Designing a Nanobody Against Archaeal Ribosomal Protein uL14

Our starting design is a 115-residue nanobody that rests its three binding loops, the CDRs, on strands and neighbouring loops of the archaeal large ribosomal subunit protein uL14.

Target: MGTRRKLGRKRIVKPRTSYGVSNGSRLFITDNSGAKIAKIINVDHTKTRQRRLPKATVGDVVTVTIKKGKPELRGNILKAVVVRQRRIFRRIDGTRLCFEDNAGVIITPEGDPKGTEIRGPIAREAAEMFPRLASISSLIV

Starting binder: QLQLVESGGGLVQAGGSMRLSCAASRNDPNYDYGWHRQAPGKQRELVAKIYEEVTLYADSVKGRFTISRDNTKNTVYLQMNSLKVEDTAVYYCAAFDQNTFSDYWGQGTQVTVSS

Numbering runs sequentially along each chain, without an antibody scheme. In CDR1, N30 meets target P109 and E110. In CDR2, K49 hydrogen-bonds to target N76, Y51 and V54 lie against the strands, and E52 pairs with target K79. In CDR3, F96, Q98 and F101 gather around target L78.

All structures and binding effects here come from a prediction model, not from experiments. Each mutant is built from and compared with the parent sequence, the best design so far.

1. True or false: Y to W at position 51 makes the nanobody a weaker predicted binder. Prediction: True, it becomes weaker. In the parent sequence, Y51 lies against target I77 and K79, whereas the mutant cannot be placed with confidence. The larger ring may not fit the space that tyrosine occupies.

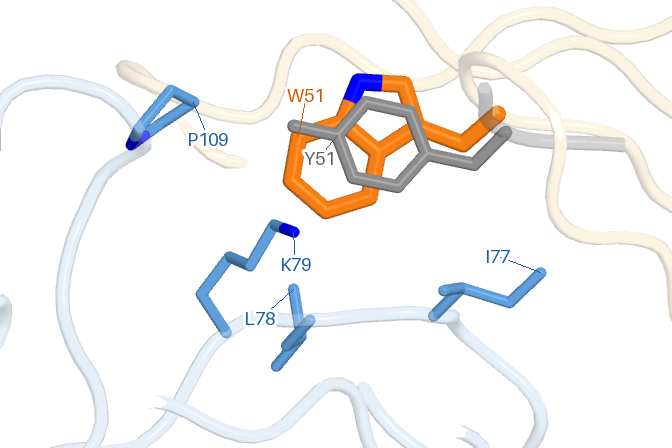
Y to W at position 51 near target I77, L78 and K79, with the old side chain gray, the new one orange and target residues blue. The close-ups each come from a single predicted structure, whose polar contacts are dashed; the discussion ignores those that don't recur across predictions.

2. Does the mutant with N to D at position 99 and F to E at position 101 gain or lose predicted affinity? Prediction: It loses affinity. The backbone of binder N99 hydrogen-bonds to target K114, and F101 nestles against target L73, L78 and K114. No reliable arrangement emerges for the mutant. Acids might seem suited to a nearby lysine, but the leucines probably favor a nonpolar partner.

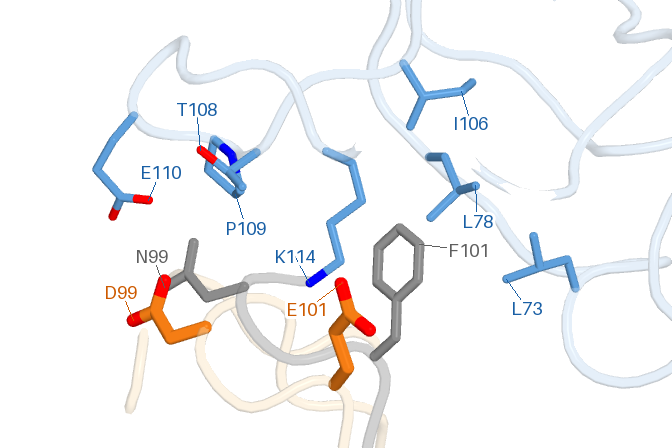
N to D at position 99 and F to E at position 101, overlaid on the parent pose near target L73, L78 and K114.

3. Would T to D at position 100, with F to E at position 101, leave the nanobody binding any differently? Prediction: Yes, more weakly. Binder T100 only grazes target K114, so it has little contact to lose. The mutant's placement is uncertain, but removal of the F101 ring, shared with the previous mutant, is a plausible cause.

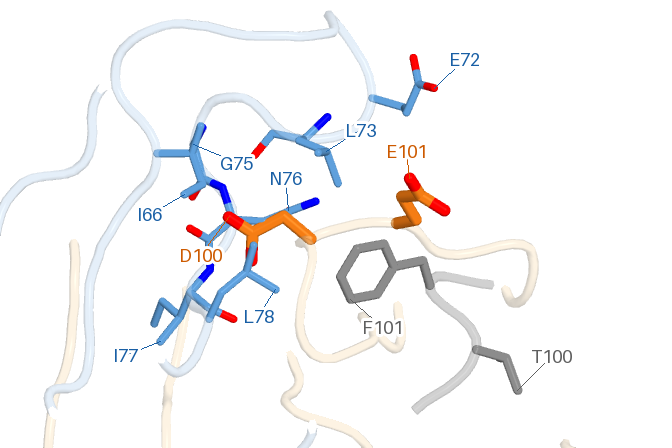
T to D at position 100 and F to E at position 101, overlaid on the parent pose near target E72, L73 and L78.

4. True or false: Y to R at position 51, with F to N at position 101, weakens modelled binding. Prediction: True, binding weakens. Polar side chains replace two rings, one on target I77 and K79, the other on target L73, L78 and K114. Lost nonpolar packing could explain this, although the new contacts cannot be modelled reliably.

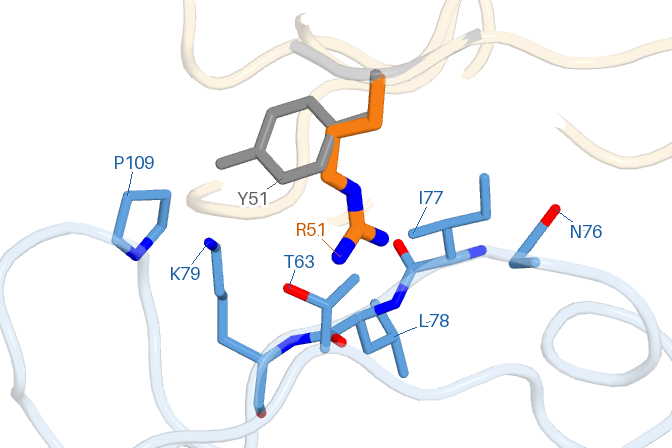
Y to R at position 51, overlaid on the parent pose near target I77 and K79.

5. Is affinity expected to rise or fall with K to H at position 49 and N to Y at position 99? Prediction: It falls. Binder K49 hydrogen-bonds to target N76, and binder N99 uses its backbone to bond to target K114. Histidine may lack lysine's reach, or tyrosine may crowd the loop. Without a trustworthy mutant structure, we cannot tell.

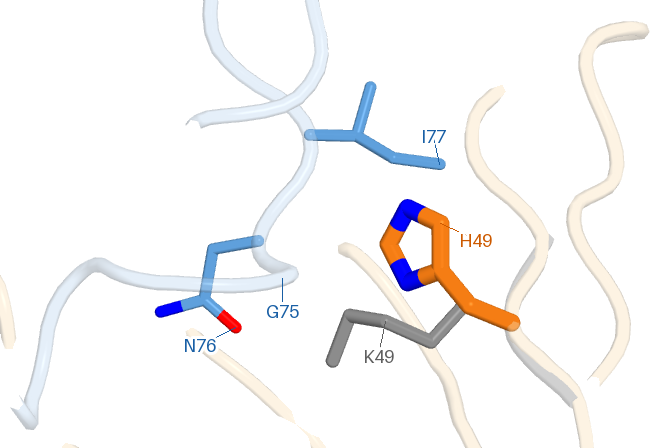
K to H at position 49, overlaid on the parent pose near target G75, N76 and I77.

6. Would the nanobody bind any differently with D to Q at position 32? Prediction: Yes, far more strongly. In CDR1, D32 hardly reaches target I77, while Q32 lies against it and hydrogen-bonds to its backbone. A longer, neutral amide apparently suits this strand, even though binder N30 and Q98 lose their hydrogen bonds and F96 leaves target L78. This mutant becomes the parent sequence.

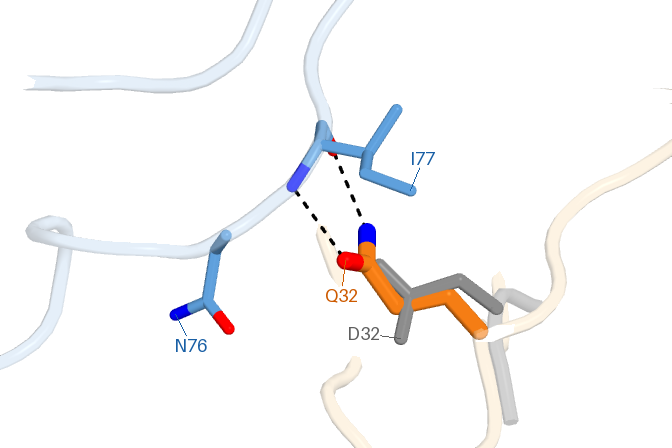
D to Q at position 32, beside target N76 and I77.

7. True or false: P to R at position 29, with Y to F at position 33, makes a weaker predicted binder. Prediction: False, it makes a stronger one. Binder P29 has no lasting contact, but R29 leans on target P109 and hydrogen-bonds to its backbone. Neither ring at position 33 steadily touches the target. The added CDR1 contact may help, though the two effects are not separated. Both substitutions carry forward.

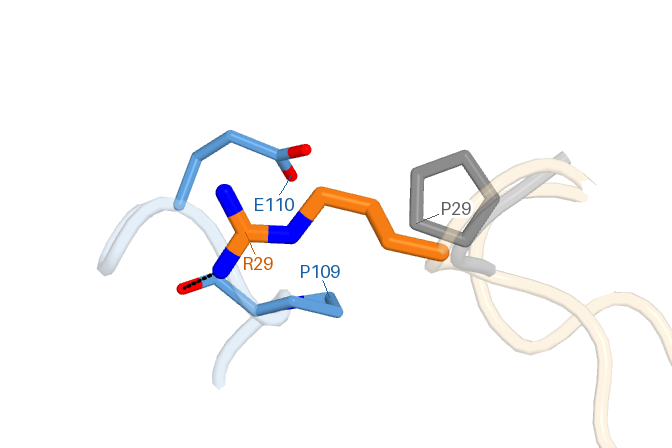
P to R at position 29, beside target P109 and E110.

8. Does L to I at position 56, with F to D at position 96, raise or lower computed affinity? Prediction: It lowers it greatly. Binder residue 56 keeps target I77 but trades I41 for T65. Binder D96 hydrogen-bonds to target N76, where the ring used to rest, and R29 loses target P109. The new bond probably cannot repay removing a ring and bringing a charge into the interface.

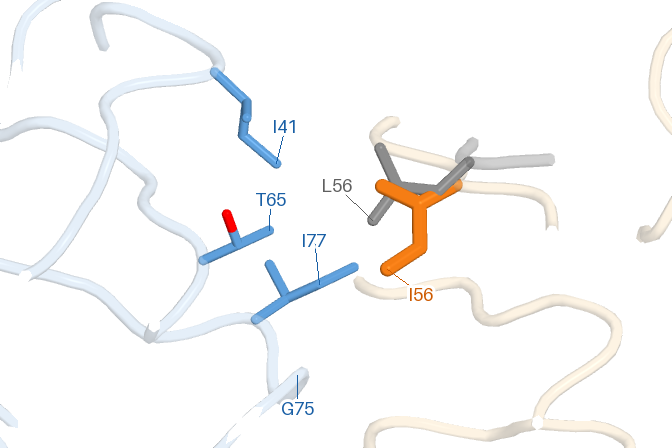
L to I at position 56, among target I41, T65 and I77.

9. Would R to G at position 29, with E to D at position 52, alter binding? Prediction: Yes, it becomes much weaker. Binder G29 gives up both contacts with target P109. The shorter D52 escapes the like charge of target D44 but loses the salt bridge to target K79, and nearby binder Y51 and V54 shed some packing. Either substitution could be responsible.

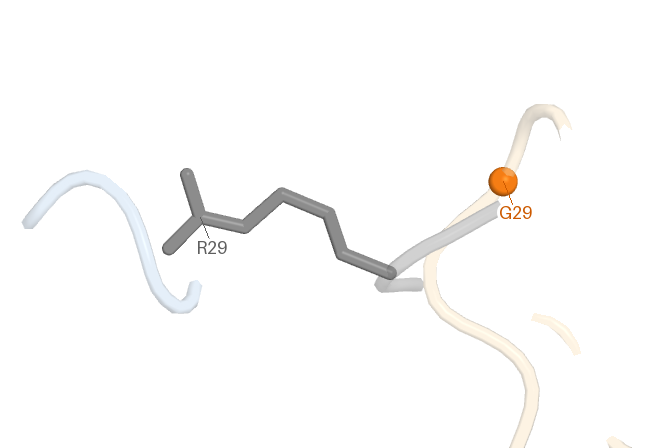
R to G at position 29, with the old binder overlaid on the new pose and no target residue close enough to draw.

10. True or false: F to M at position 101 weakens predicted binding. Prediction: True, it does. Binder M101 still reaches target L73 and K114 but loses L78, and a new backbone hydrogen bond from binder Q98 to target K114 does not compensate. Being nonpolar seems insufficient here, perhaps because it takes a broad ring to span both leucines.

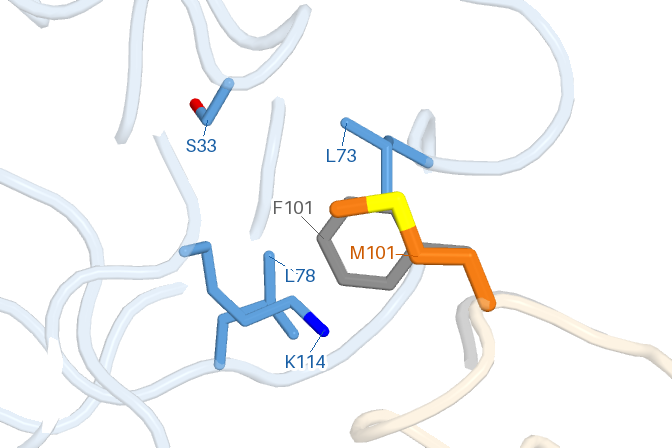
F to M at position 101, among target L73, L78 and K114.

11. Does the mutant with L to V at position 56 and Q to L at position 98 gain or lose modelled affinity? Prediction: Neither; affinity is about the same. Binder L98 keeps glutamine's contact with target P109 and adds L78, while the smaller V56 only skims target I41 and I77, which leucine covers. A gain and a loss may cancel. The parent sequence stays.

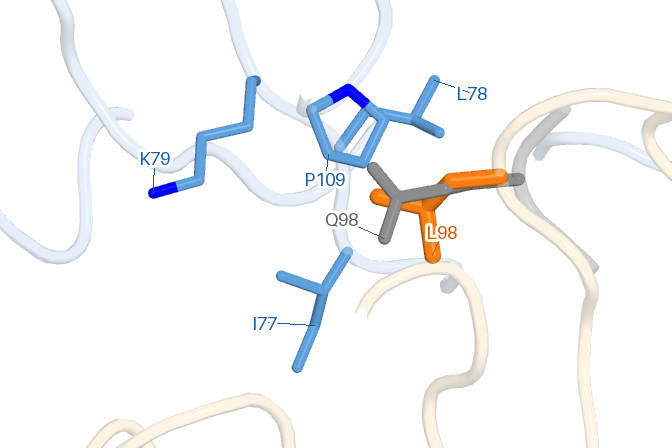
Q to L at position 98, near target L78 and P109.

12. Would D to N at position 97, with Q to L at position 98, leave the nanobody binding any differently? Prediction: Yes, more strongly. Binder L98 again adds target L78 to its P109 contact, this time with binder L56 intact. Better nonpolar packing is a likely reason, but removing the charge at position 97 may matter too, although neither residue there makes steady contact. Both substitutions join the parent sequence.

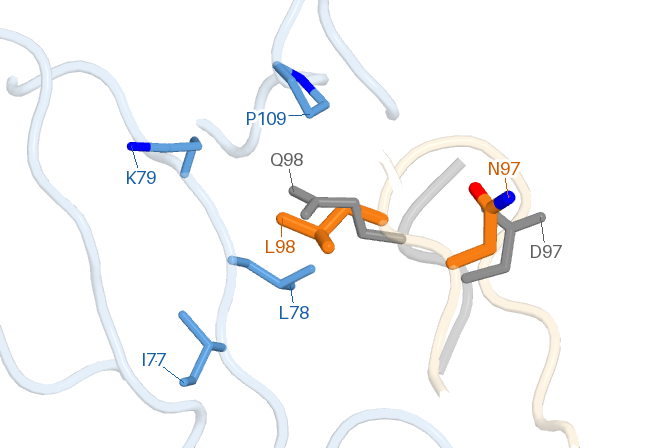
D to N at position 97 and Q to L at position 98, with target L78 and P109.

13. True or false: N to D at position 30, with L to F at position 56, is expected to weaken binding. Prediction: True, it becomes weaker. Binder N30 merely brushes target P109 and E110, whereas D30 puts a negative charge beside that glutamate. Binder F56 loses leucine's hold on target I41 and I77. Both repulsion and poor fit may contribute.

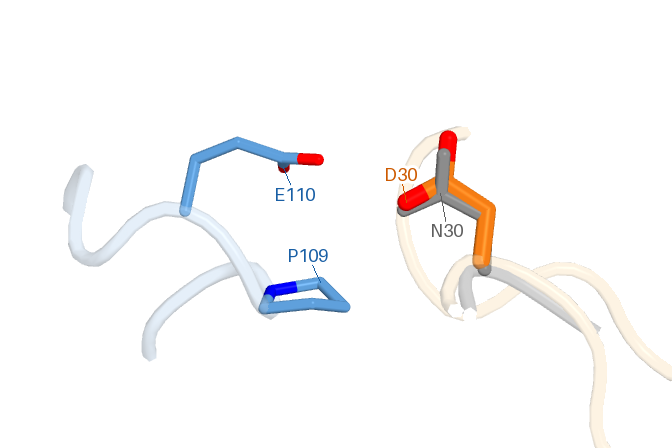
N to D at position 30, beside target P109 and E110.

14. Is predicted affinity gained or lost with Q to F at position 32 and V to Q at position 54? Prediction: It is lost, by a wide margin. Phenylalanine's ring cannot reproduce the hydrogen bond from binder Q32 to the target I77 backbone, and glutamine replaces a compact valine on target I41 and N42. These are only likely causes, since the mutant finds no dependable position.

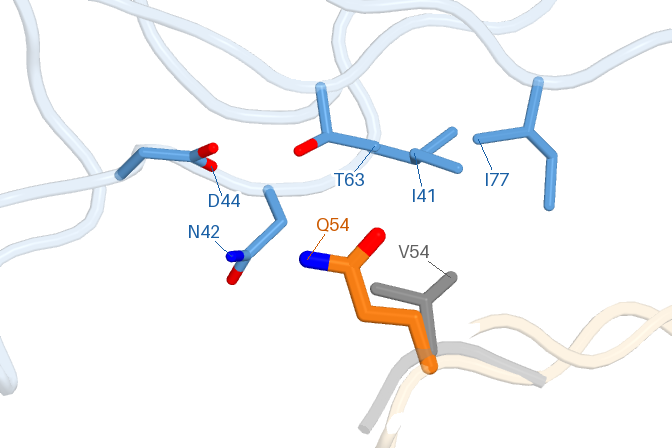
V to Q at position 54, overlaid on the parent pose near target I41, N42 and D44.

15. Would L to E at position 98, with T to F at position 100, change binding? Prediction: Yes, it becomes far weaker. Binder E98 keeps target P109 but loses L78, F100 lacks even threonine's faint touch on target K114, and R29 slips off target P109. A carboxylate is probably a poor match for this leucine and proline surface, though the added ring may also interfere.

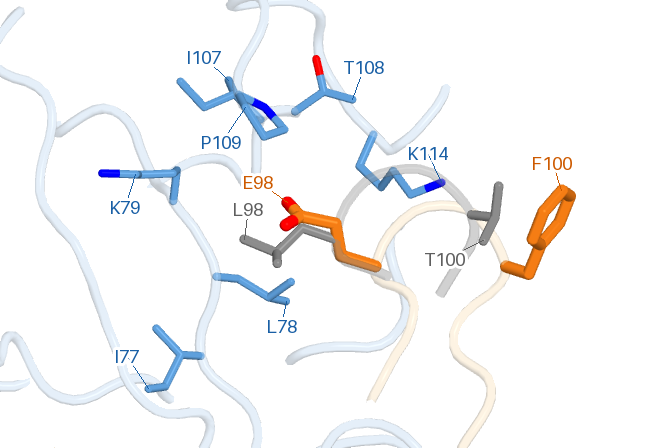
L to E at position 98 and T to F at position 100, with target L78, P109 and K114.

16. True or false: F to T at position 96 lowers computed affinity. Prediction: True, and sharply. In the present parent sequence, F96 spans target L73, N76 and L78, while T96 scarcely reaches N76. Binder Q32 and L98 also lose packing against target I77 and L78, respectively, suggesting that the ring supports neighbouring contacts as well as its own.

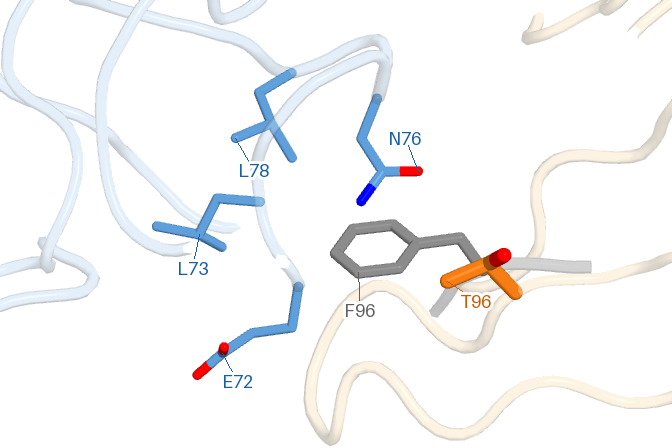
F to T at position 96, among target L73, N76 and L78.

17. Does the mutant with L to Q at position 98 and F to L at position 101 gain or lose predicted affinity? Prediction: It loses affinity. Binder Q98 retains target L78 and P109 and adds a backbone hydrogen bond to target K114. Binder L101, however, exchanges target L73, L78 and K114 for E72 alone. Given the methionine result, the missing ring is the likelier cause.

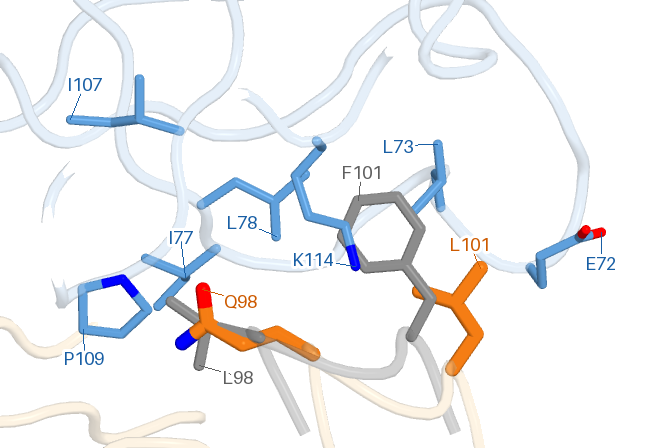
L to Q at position 98 and F to L at position 101, with target E72, L73, L78, P109 and K114.

The best design overall is mutant 12, predicted to bind far more strongly than the start. It carries P to R at position 29, D to Q at position 32, Y to F at position 33, D to N at position 97 and Q to L at position 98.

Final binder: QLQLVESGGGLVQAGGSMRLSCAASRNDRNYQFGWHRQAPGKQRELVAKIYEEVTLYADSVKGRFTISRDNTKNTVYLQMNSLKVEDTAVYYCAAFNLNTFSDYWGQGTQVTVSS

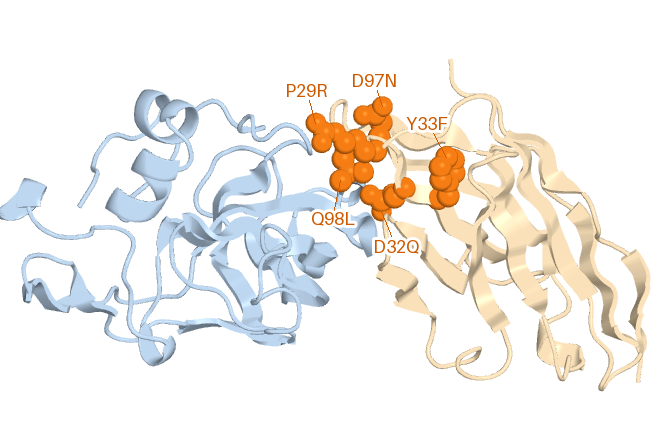
The final complex, with the target pale blue, the binder pale orange and side chains that differ from the start as orange spheres.

So what does this target want? The predictions favor nonpolar cover for target L73, I77 and L78, edged with polar contacts. Single substitutions give the clearest guidance for the binder: glutamine at 32 to bond to the target I77 backbone, phenylalanines at 96 and 101 to span the leucines, and tyrosine rather than tryptophan at 51.

Paired substitutions more tentatively favor binder R29 and L98 against target P109, K49 bonded to target N76, E52 reaching target K79, and V54 and L56 on target I41. The predictions argue against shrinking the two CDR3 rings, bringing acids toward the target's leucines, or placing a negative charge beside target E110.